Researcher: The target is the toxin RelE3, and the binder is a nanobody of 118 residues.

Target sequence: MYRIVLTKRAEKSFTALPEDIQSRCGDILDELQYSFAPIRLDIIKLKGHTDTYRIRLGDWRIIYNVDKKNKLIIVYDILPRKTAYRGLKR

Starting nanobody: EVQLVESGGGLVQPGGSLTLSCAASGFAVSKSLMAWYRQAPGKKRELVAGVTDDGSPYYMDSVKGRFTISRDNAKNSVYLQMNSLRAEDTAVYYCAAKRVDNEFNPYWGQGTLVTVSS

This is the structural model for those sequences.
């Protein structure tokens, strides 16, 4: 089984999530203990980063790194999907 | 062409046993994440058992001690031995796979029905 560790940034992001998203995120983290890429979840490997992955959770993304040798998963952050506005005030 | 074909479902009495089979083609089960899911009528599809990335089996608490997942790399197949079956095990059982290469596309079988009834 994998140990799941959140960075301080990821912990802060988690506590700031809406309560329903926190609950769904917790269920995902529980499943990651068994498999680094749970079959039913929408996961991609991030280009340009060693063993780093993203789970899509509605309008949010869970970014994590997998150390298979040490059976460790580090959650780097939980980010909203960015929205680009072209109506610039600057 | 990637395919997953389940078989071995049927009607069984409580306390009975069944063996489900999942034959894979188009990829190697030895290089994939493999799992069994099930869906009872009116319920969400739920994880039952699977094989971790190091080949170790794992089980949800509801089936632990009663079900055994196994893998036969030579036959490119995965099996679910189900013992001490209960009415709550009644569901359509799905074999699922995810290749660990650059693409994590999920593949699902069509399902096999298991009915546990007296």
């Amino acid at each position: 089984m994998y140990r799941i560790v959140l960075t301080k940034r990821a912990e802060k992001s988690f506590t700031a999530l809406p309560e329903d998203i926190q609950s769904r995120c917790g269920d995902i983290l529980d499943e990651l203990q068994y498999s680094f890429a749970p079959i039913r979840l929408d996961i991609i490997k991030l280009k340009g980063h060693t063993d780093t992955y993203r789970i899509r959770l509605g309008d949010w993304r869970i970014i994590y790194n997998v150390d298979k040798k040490n059976k460790l998963i580090i959650v780097y952050d939980i980010l909203p999907r960015k929205t680009a506005y072209r109506g610039l005030k600057r | 062409e990637v395919q997953l074909v389940e078989s071995g479902g049927g009607l069984v009495q409580p306390g009975g046993s069944l063996t489900l089979s999942c034959a894979a083609s188009g990829f190697a089960v030895s290089k994939s994440l493999m799992a069994w899911y099930r869906q009872a009528p009116g319920k969400k599809r739920e994880l039952v058992a699977g094989v971790t990335d190091d080949g170790s089996p794992y089980y949800m608490d509801s089936v632990k001690g009663r079900f055994t997942i196994s893998r036969d790399n030579a036959k490119n197949s995965v099996y679910l031995q189900m013992n001490s079956l209960r009415a709550e095990d009644t569901a359509v059982y799905y074999c699922a796979a995810k290749r660990v290469d650059n693409e994590f596309n999920p593949y699902w079988g069509q399902g096999t029905l298991v009915t546990v009834s007296s």

Where on the toxin does it sit?

Modeller: Mainly on the target loop from Ser35 to Leu41, with Tyr34, Tyr53 and several lysines nearby. Numbering runs sequentially along each chain and follows no antibody scheme. Every structure and binding change here is computed, reflecting how a predictive model rates each variant's interface, and none is measured. Each mutant is compared with the parent, the best design up to that point.

Researcher: What does D53S do in CDR2?

Modeller: The binder's Asp53 rests against target Phe36. With serine there, the mutant comes out behind in the prediction. It has no reliable pose, so the contacts cannot say whether aspartate's size or its charge matters.

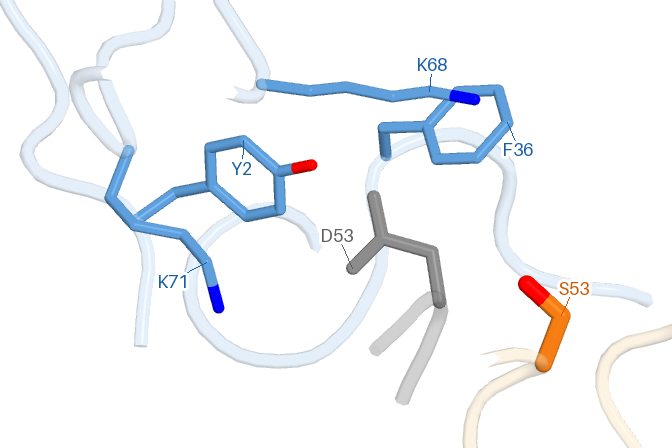
D53S is laid onto the parent's pose, with the old side chain gray, the new one orange, and target Tyr2, Phe36, Lys68 and Lys71 blue. Dashes in these pictures mark polar contacts in a single prediction; the text goes by what most predictions agree on, which may be fewer bonds.

Researcher: And F104Y, in CDR3?

Modeller: Phe104 lies against the target's Phe36, Ala37, Lys45 and Tyr53. This one comes out about level in the prediction, so phenylalanine stays. Tyrosine keeps most of the packing and hydrogen-bonds to Tyr53, but loses Lys45. The shared aromatic ring probably does the work, with little net gain from the hydroxyl.

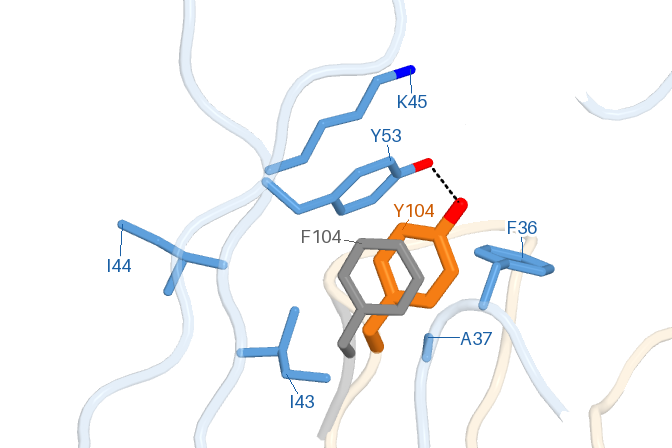
F104Y is shown with target Phe36, Ala37, Lys45 and Tyr53.

Researcher: Thr52 in CDR2 only grazes target Tyr34. What happens with T52E?

Modeller: The mutant comes out far ahead in the prediction and becomes the parent. Glu52 packs against target Ser35 and hydrogen-bonds both to it and to the backbone of Phe36. The longer side chain seems to bring hydrogen-bond acceptors to a stretch of loop that threonine cannot reach.

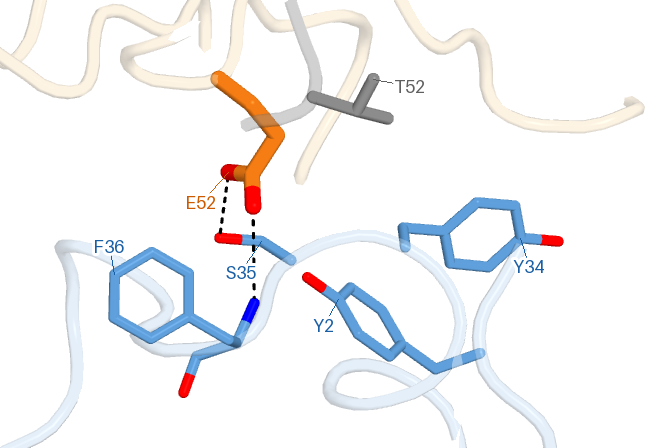
T52E appears beside target Tyr2, Tyr34, Ser35 and Phe36.

Researcher: How does K98A fare in CDR3?

Modeller: Lys98 runs along the target's Ala37 and Ile39 and hydrogen-bonds to the backbone of Pro38 and Leu41. In the prediction, alanine comes out behind. It retains only the Ile39 contact, and the binder's Glu52 trades target Ser35 for Tyr2. A methyl group cannot donate hydrogen bonds to backbone carbonyls as lysine's amine can, which likely accounts for the drop.

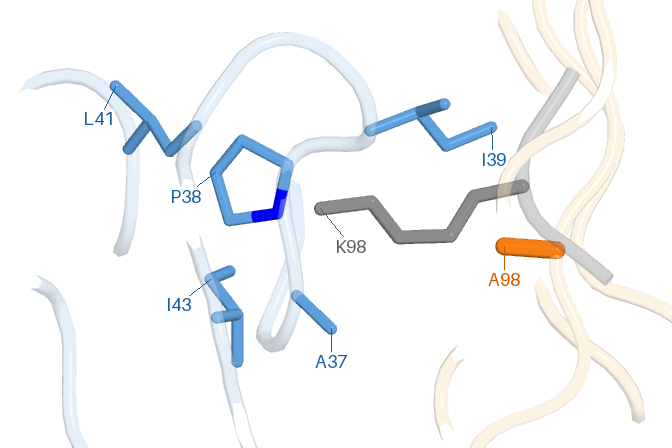
K98A is shown with target Ala37, Pro38, Ile39 and Leu41.

Researcher: In this parent, Phe104 touches target Phe36, Ala37 and Tyr53. What about F104S?

Modeller: That swap comes out far behind in the prediction. Ser104 merely brushes target Asp42, Ile43 and Ile44, and the binder's Leu33 loses its contacts with Phe36 and Ala37. Since tyrosine is tolerated here, the position appears to need a broad ring to cover this largely nonpolar patch.

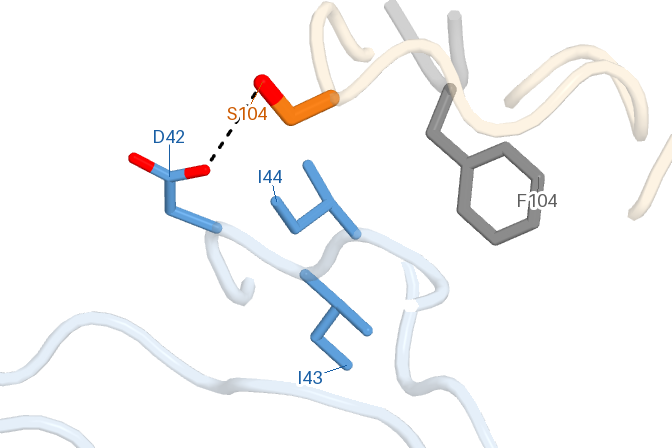
F104S is drawn near target Asp42, Ile43 and Ile44, with the parent laid onto the mutant's pose.

Researcher: A96V adds two methyl groups at the base of CDR3, where Ala96 meets target Ile39. What is the result?

Modeller: Valine comes out far behind in the prediction, and the complex cannot be placed with confidence. A branched side chain may crowd a space that just fits alanine, though there are no contacts to confirm it.

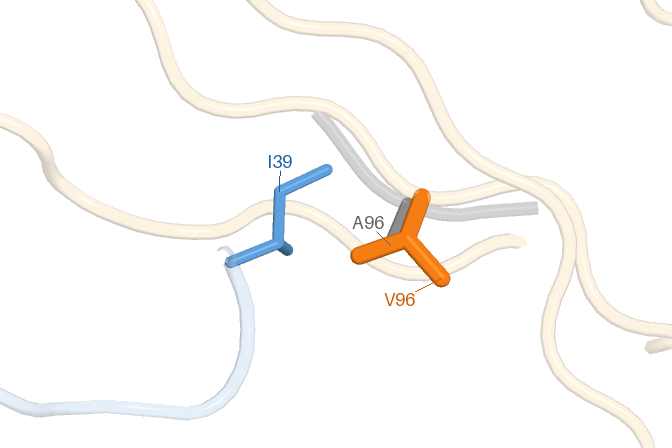
A96V is shown next to target Ile39.

Researcher: What about L33N in CDR1?

Modeller: Leu33 makes nonpolar contact with the target's Phe36 and Ala37. The asparagine mutant comes out ahead in the prediction, so L33N joins T52E in the parent. Asn33 hydrogen-bonds to target Ser35 and the backbone of Ala37, although the binder's Tyr37 and Lys98 each give up a bond to the target backbone. An amide can both donate and accept, which plausibly suits the loop's polar groups better than leucine does.

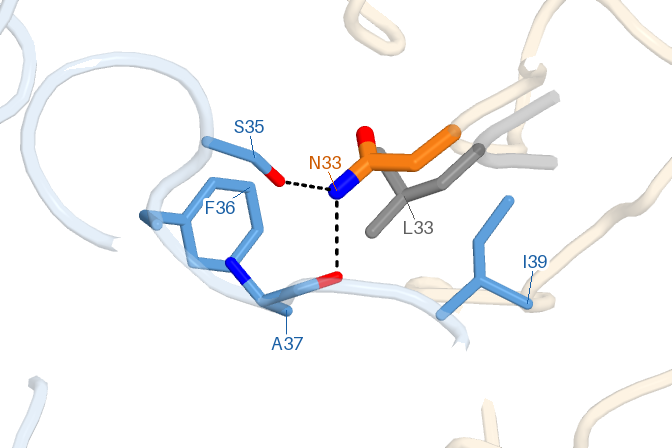
L33N appears with target Ser35, Phe36, Ala37 and Ile39.

Researcher: Pro106 in CDR3 hardly reaches target Ile39. How does P106S compare?

Modeller: It comes out ahead in the prediction and is carried forward. Ser106 packs against Ile39 and hydrogen-bonds to its backbone. The binder's Phe104 also picks up target Ile43 and Lys45, while its Tyr37 leaves target Arg40. Proline has no hydrogen-bond donor and restricts the chain, so serine may help both through the new bond and by letting CDR3 settle.

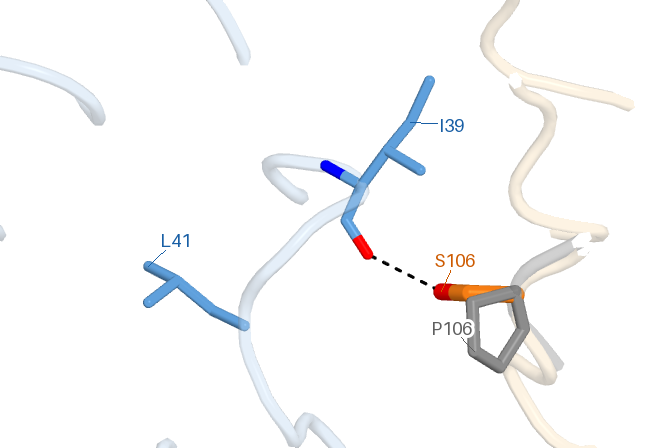
P106S is shown beside target Ile39 and Leu41.

Researcher: What does K98V do to this parent?

Modeller: Lys98 now lies across the target's Ala37, Pro38 and Ile39 and bonds to the backbone of Leu41. In the prediction, the mutant comes out far behind. No dependable pose emerges, so I can only infer that short, nonpolar valine lacks the reach and the donor group that lysine provides.

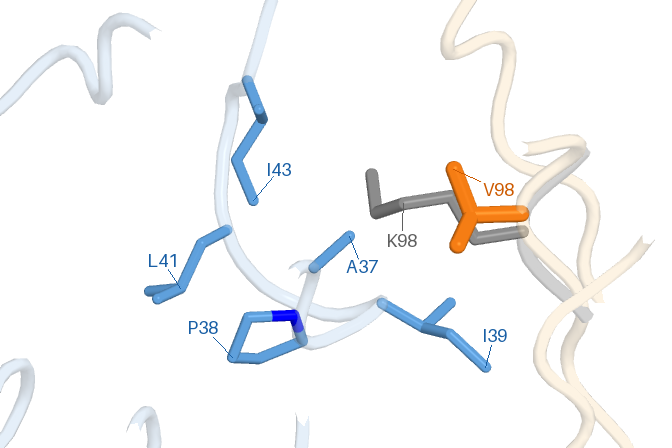
K98V is drawn with target Ala37, Pro38, Ile39 and Leu41.

Researcher: And V100W, where CDR3's Val100 touches target Phe36?

Modeller: Tryptophan comes out far behind in the prediction. It contacts both Phe36 and Ala37, but the binder's Phe104 loses Phe36, its Asn33 loses the bond to Ala37, and its Lys98 loses Pro38. The bulky ring seems to make its own contacts at its neighbours' expense.

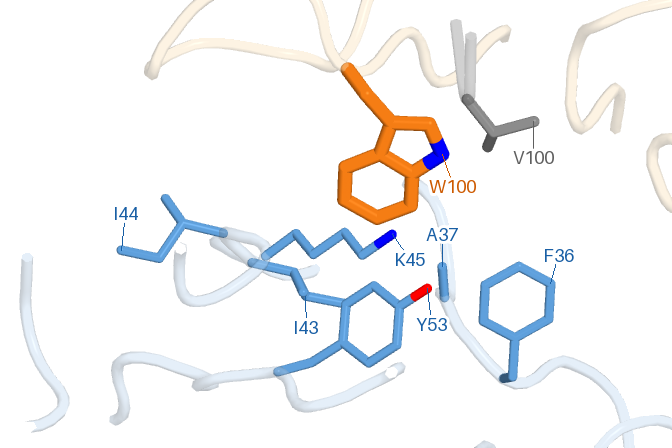
V100W appears near target Phe36, Ala37 and Tyr53, with the parent laid onto the mutant's pose.

Researcher: The binder's Ala35, in CDR1, makes only glancing contact with target Ile39. What comes of A35Q?

Modeller: The mutant comes out far behind the parent in the prediction. Gln35 does pack against Ile39, while the binder's Tyr58 loses target Ser35. Those modest changes hardly explain so large a drop. One possibility is the cost of burying an amide in a tight space without a hydrogen-bond partner.

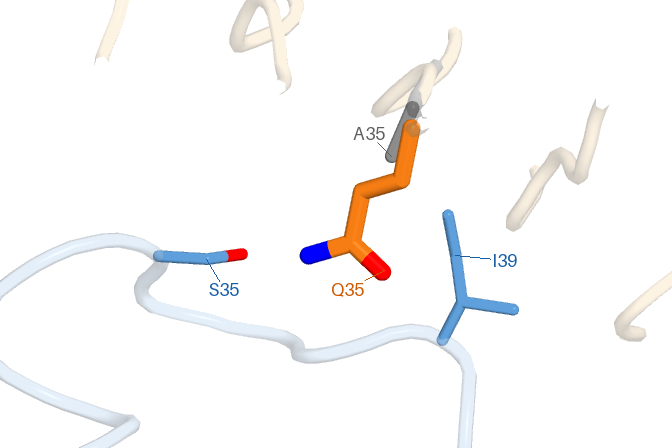
A35Q is shown with target Ser35 and Ile39.

Researcher: How does A96V fare with Asn33 and Ser106 in place?

Modeller: Ala96 still sits against target Ile39, and valine again comes out far behind in the prediction. This time there is a pose, with Val96 touching the same residue, so no lost contact explains the result. The same outcome in two parents suggests there is little room here.

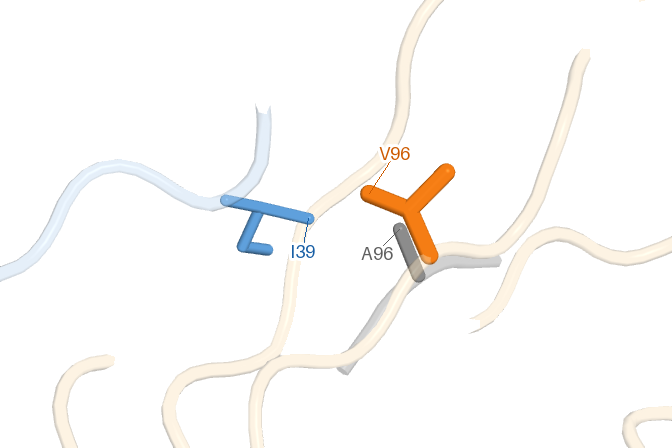
A96V is drawn against target Ile39.

Researcher: Ser106 packs against target Ile39 and bonds to its backbone. What about S106N?

Modeller: In the prediction, asparagine comes out behind. It keeps the hydrogen bond but loses the packing, and the binder's Lys98 slips off target Pro38. Taken with proline, this suggests the position favors a residue that can bond and fit closely at once.

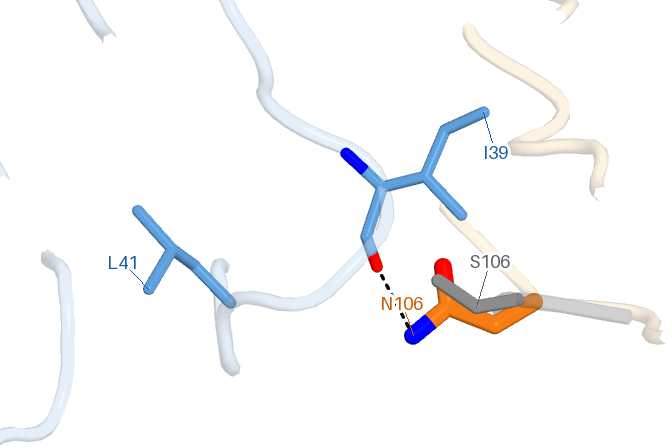
S106N appears beside target Ile39 and Leu41.

Researcher: What happens with A35R, at the binder alanine that skims target Ile39?

Modeller: Arginine comes out far behind in the prediction, with no trustworthy pose to inspect. Both it and glutamine are much longer and more polar than alanine, so this spot probably needs to stay small and nonpolar.

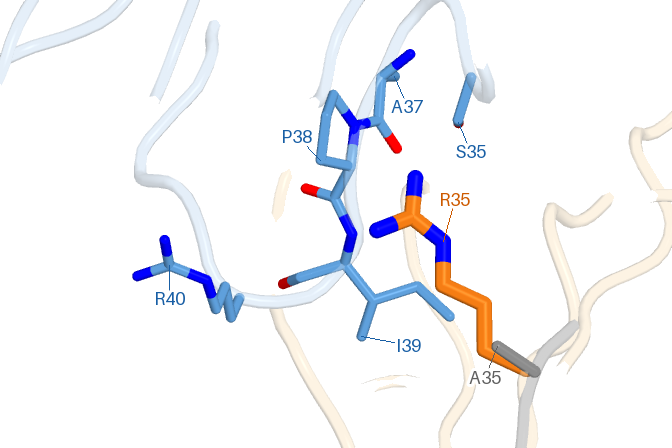
A35R is laid onto the parent's pose near target Ser35, Ala37, Pro38, Ile39 and Arg40.

Researcher: And S56K in CDR2?

Modeller: Ser56 is just within reach of target Lys71. Mutant and parent come out roughly even in the prediction, and serine stays. Lys56 puts a positive charge close to Lys71, but at the rim of the interface, water and side-chain flexibility may soften the repulsion.

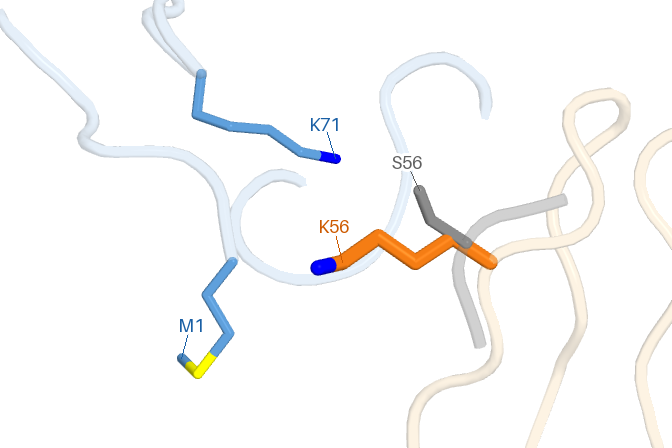
S56K is shown with target Met1 and Lys71.

Researcher: What does K98A do in the current parent, where Lys98 contacts target Ala37, Pro38, Ile39 and the Leu41 backbone?

Modeller: Here it comes out far behind in the prediction, a larger setback than before. Ala98 touches only Ile39. The binder's Asn33 loses both hydrogen bonds and its Glu52 loses the one to target Ser35, and new bonds from binder Tyr37 do not compensate. Lysine may hold the target loop where those other residues can engage it.

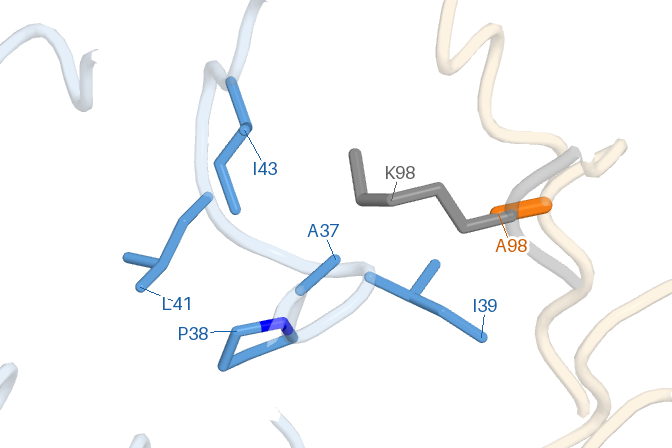
K98A is drawn among target Ala37, Pro38, Ile39, Leu41 and Ile43.

Researcher: What about A96W, at the CDR3 alanine resting on target Ile39?

Modeller: This mutant comes out far behind in the prediction and has no convincing placement. If valine is already too large, tryptophan presumably keeps the two surfaces from meeting properly.

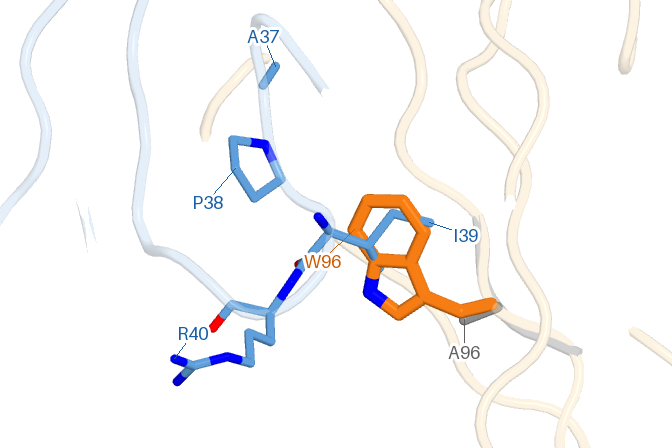
A96W is laid onto the parent's pose beside target Ala37, Pro38, Ile39 and Arg40.

Researcher: Which design ranks best overall?

Modeller: The one carrying T52E, L33N and P106S. It comes out far ahead of the starting nanobody in the prediction, with a confidently modelled interface.

Its sequence is: EVQLVESGGGLVQPGGSLTLSCAASGFAVSKSNMAWYRQAPGKKRELVAGVEDDGSPYYMDSVKGRFTISRDNAKNSVYLQMNSLRAEDTAVYYCAAKRVDNEFNSYWGQGTLVTVSS

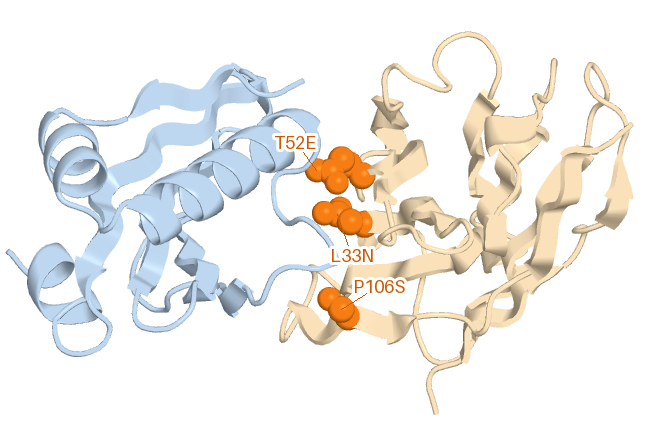
The whole complex shows the target in pale blue and the binder in pale orange, with the side chains changed from the start as orange spheres.

Researcher: So what does this target want from a binder?

Modeller: The predictions favor polar side chains that hydrogen-bond along the target's Ser35 to Leu41 loop, especially to its backbone. On the binder, that means glutamate at 52, asparagine at 33, a long lysine at 98 and a compact serine at 106. They also favor an aromatic ring at 104 over target Phe36, Ala37 and Tyr53, and aspartate over serine at 53. In the best design, the binder's Asp53 and Asp54 form salt bridges with target Lys68 and Lys71, Tyr58 and Met60 cover target Tyr34, and Trp108 meets target Ile39 and Arg40, though of these only position 53 is varied.

The predictions disfavor enlarging the binder's alanines at 35 and 96, which face target Ile39, placing tryptophan at 100, shortening Lys98 or removing the ring at 104. Around this loop, they reward a close fit and well-placed hydrogen bonds over added bulk.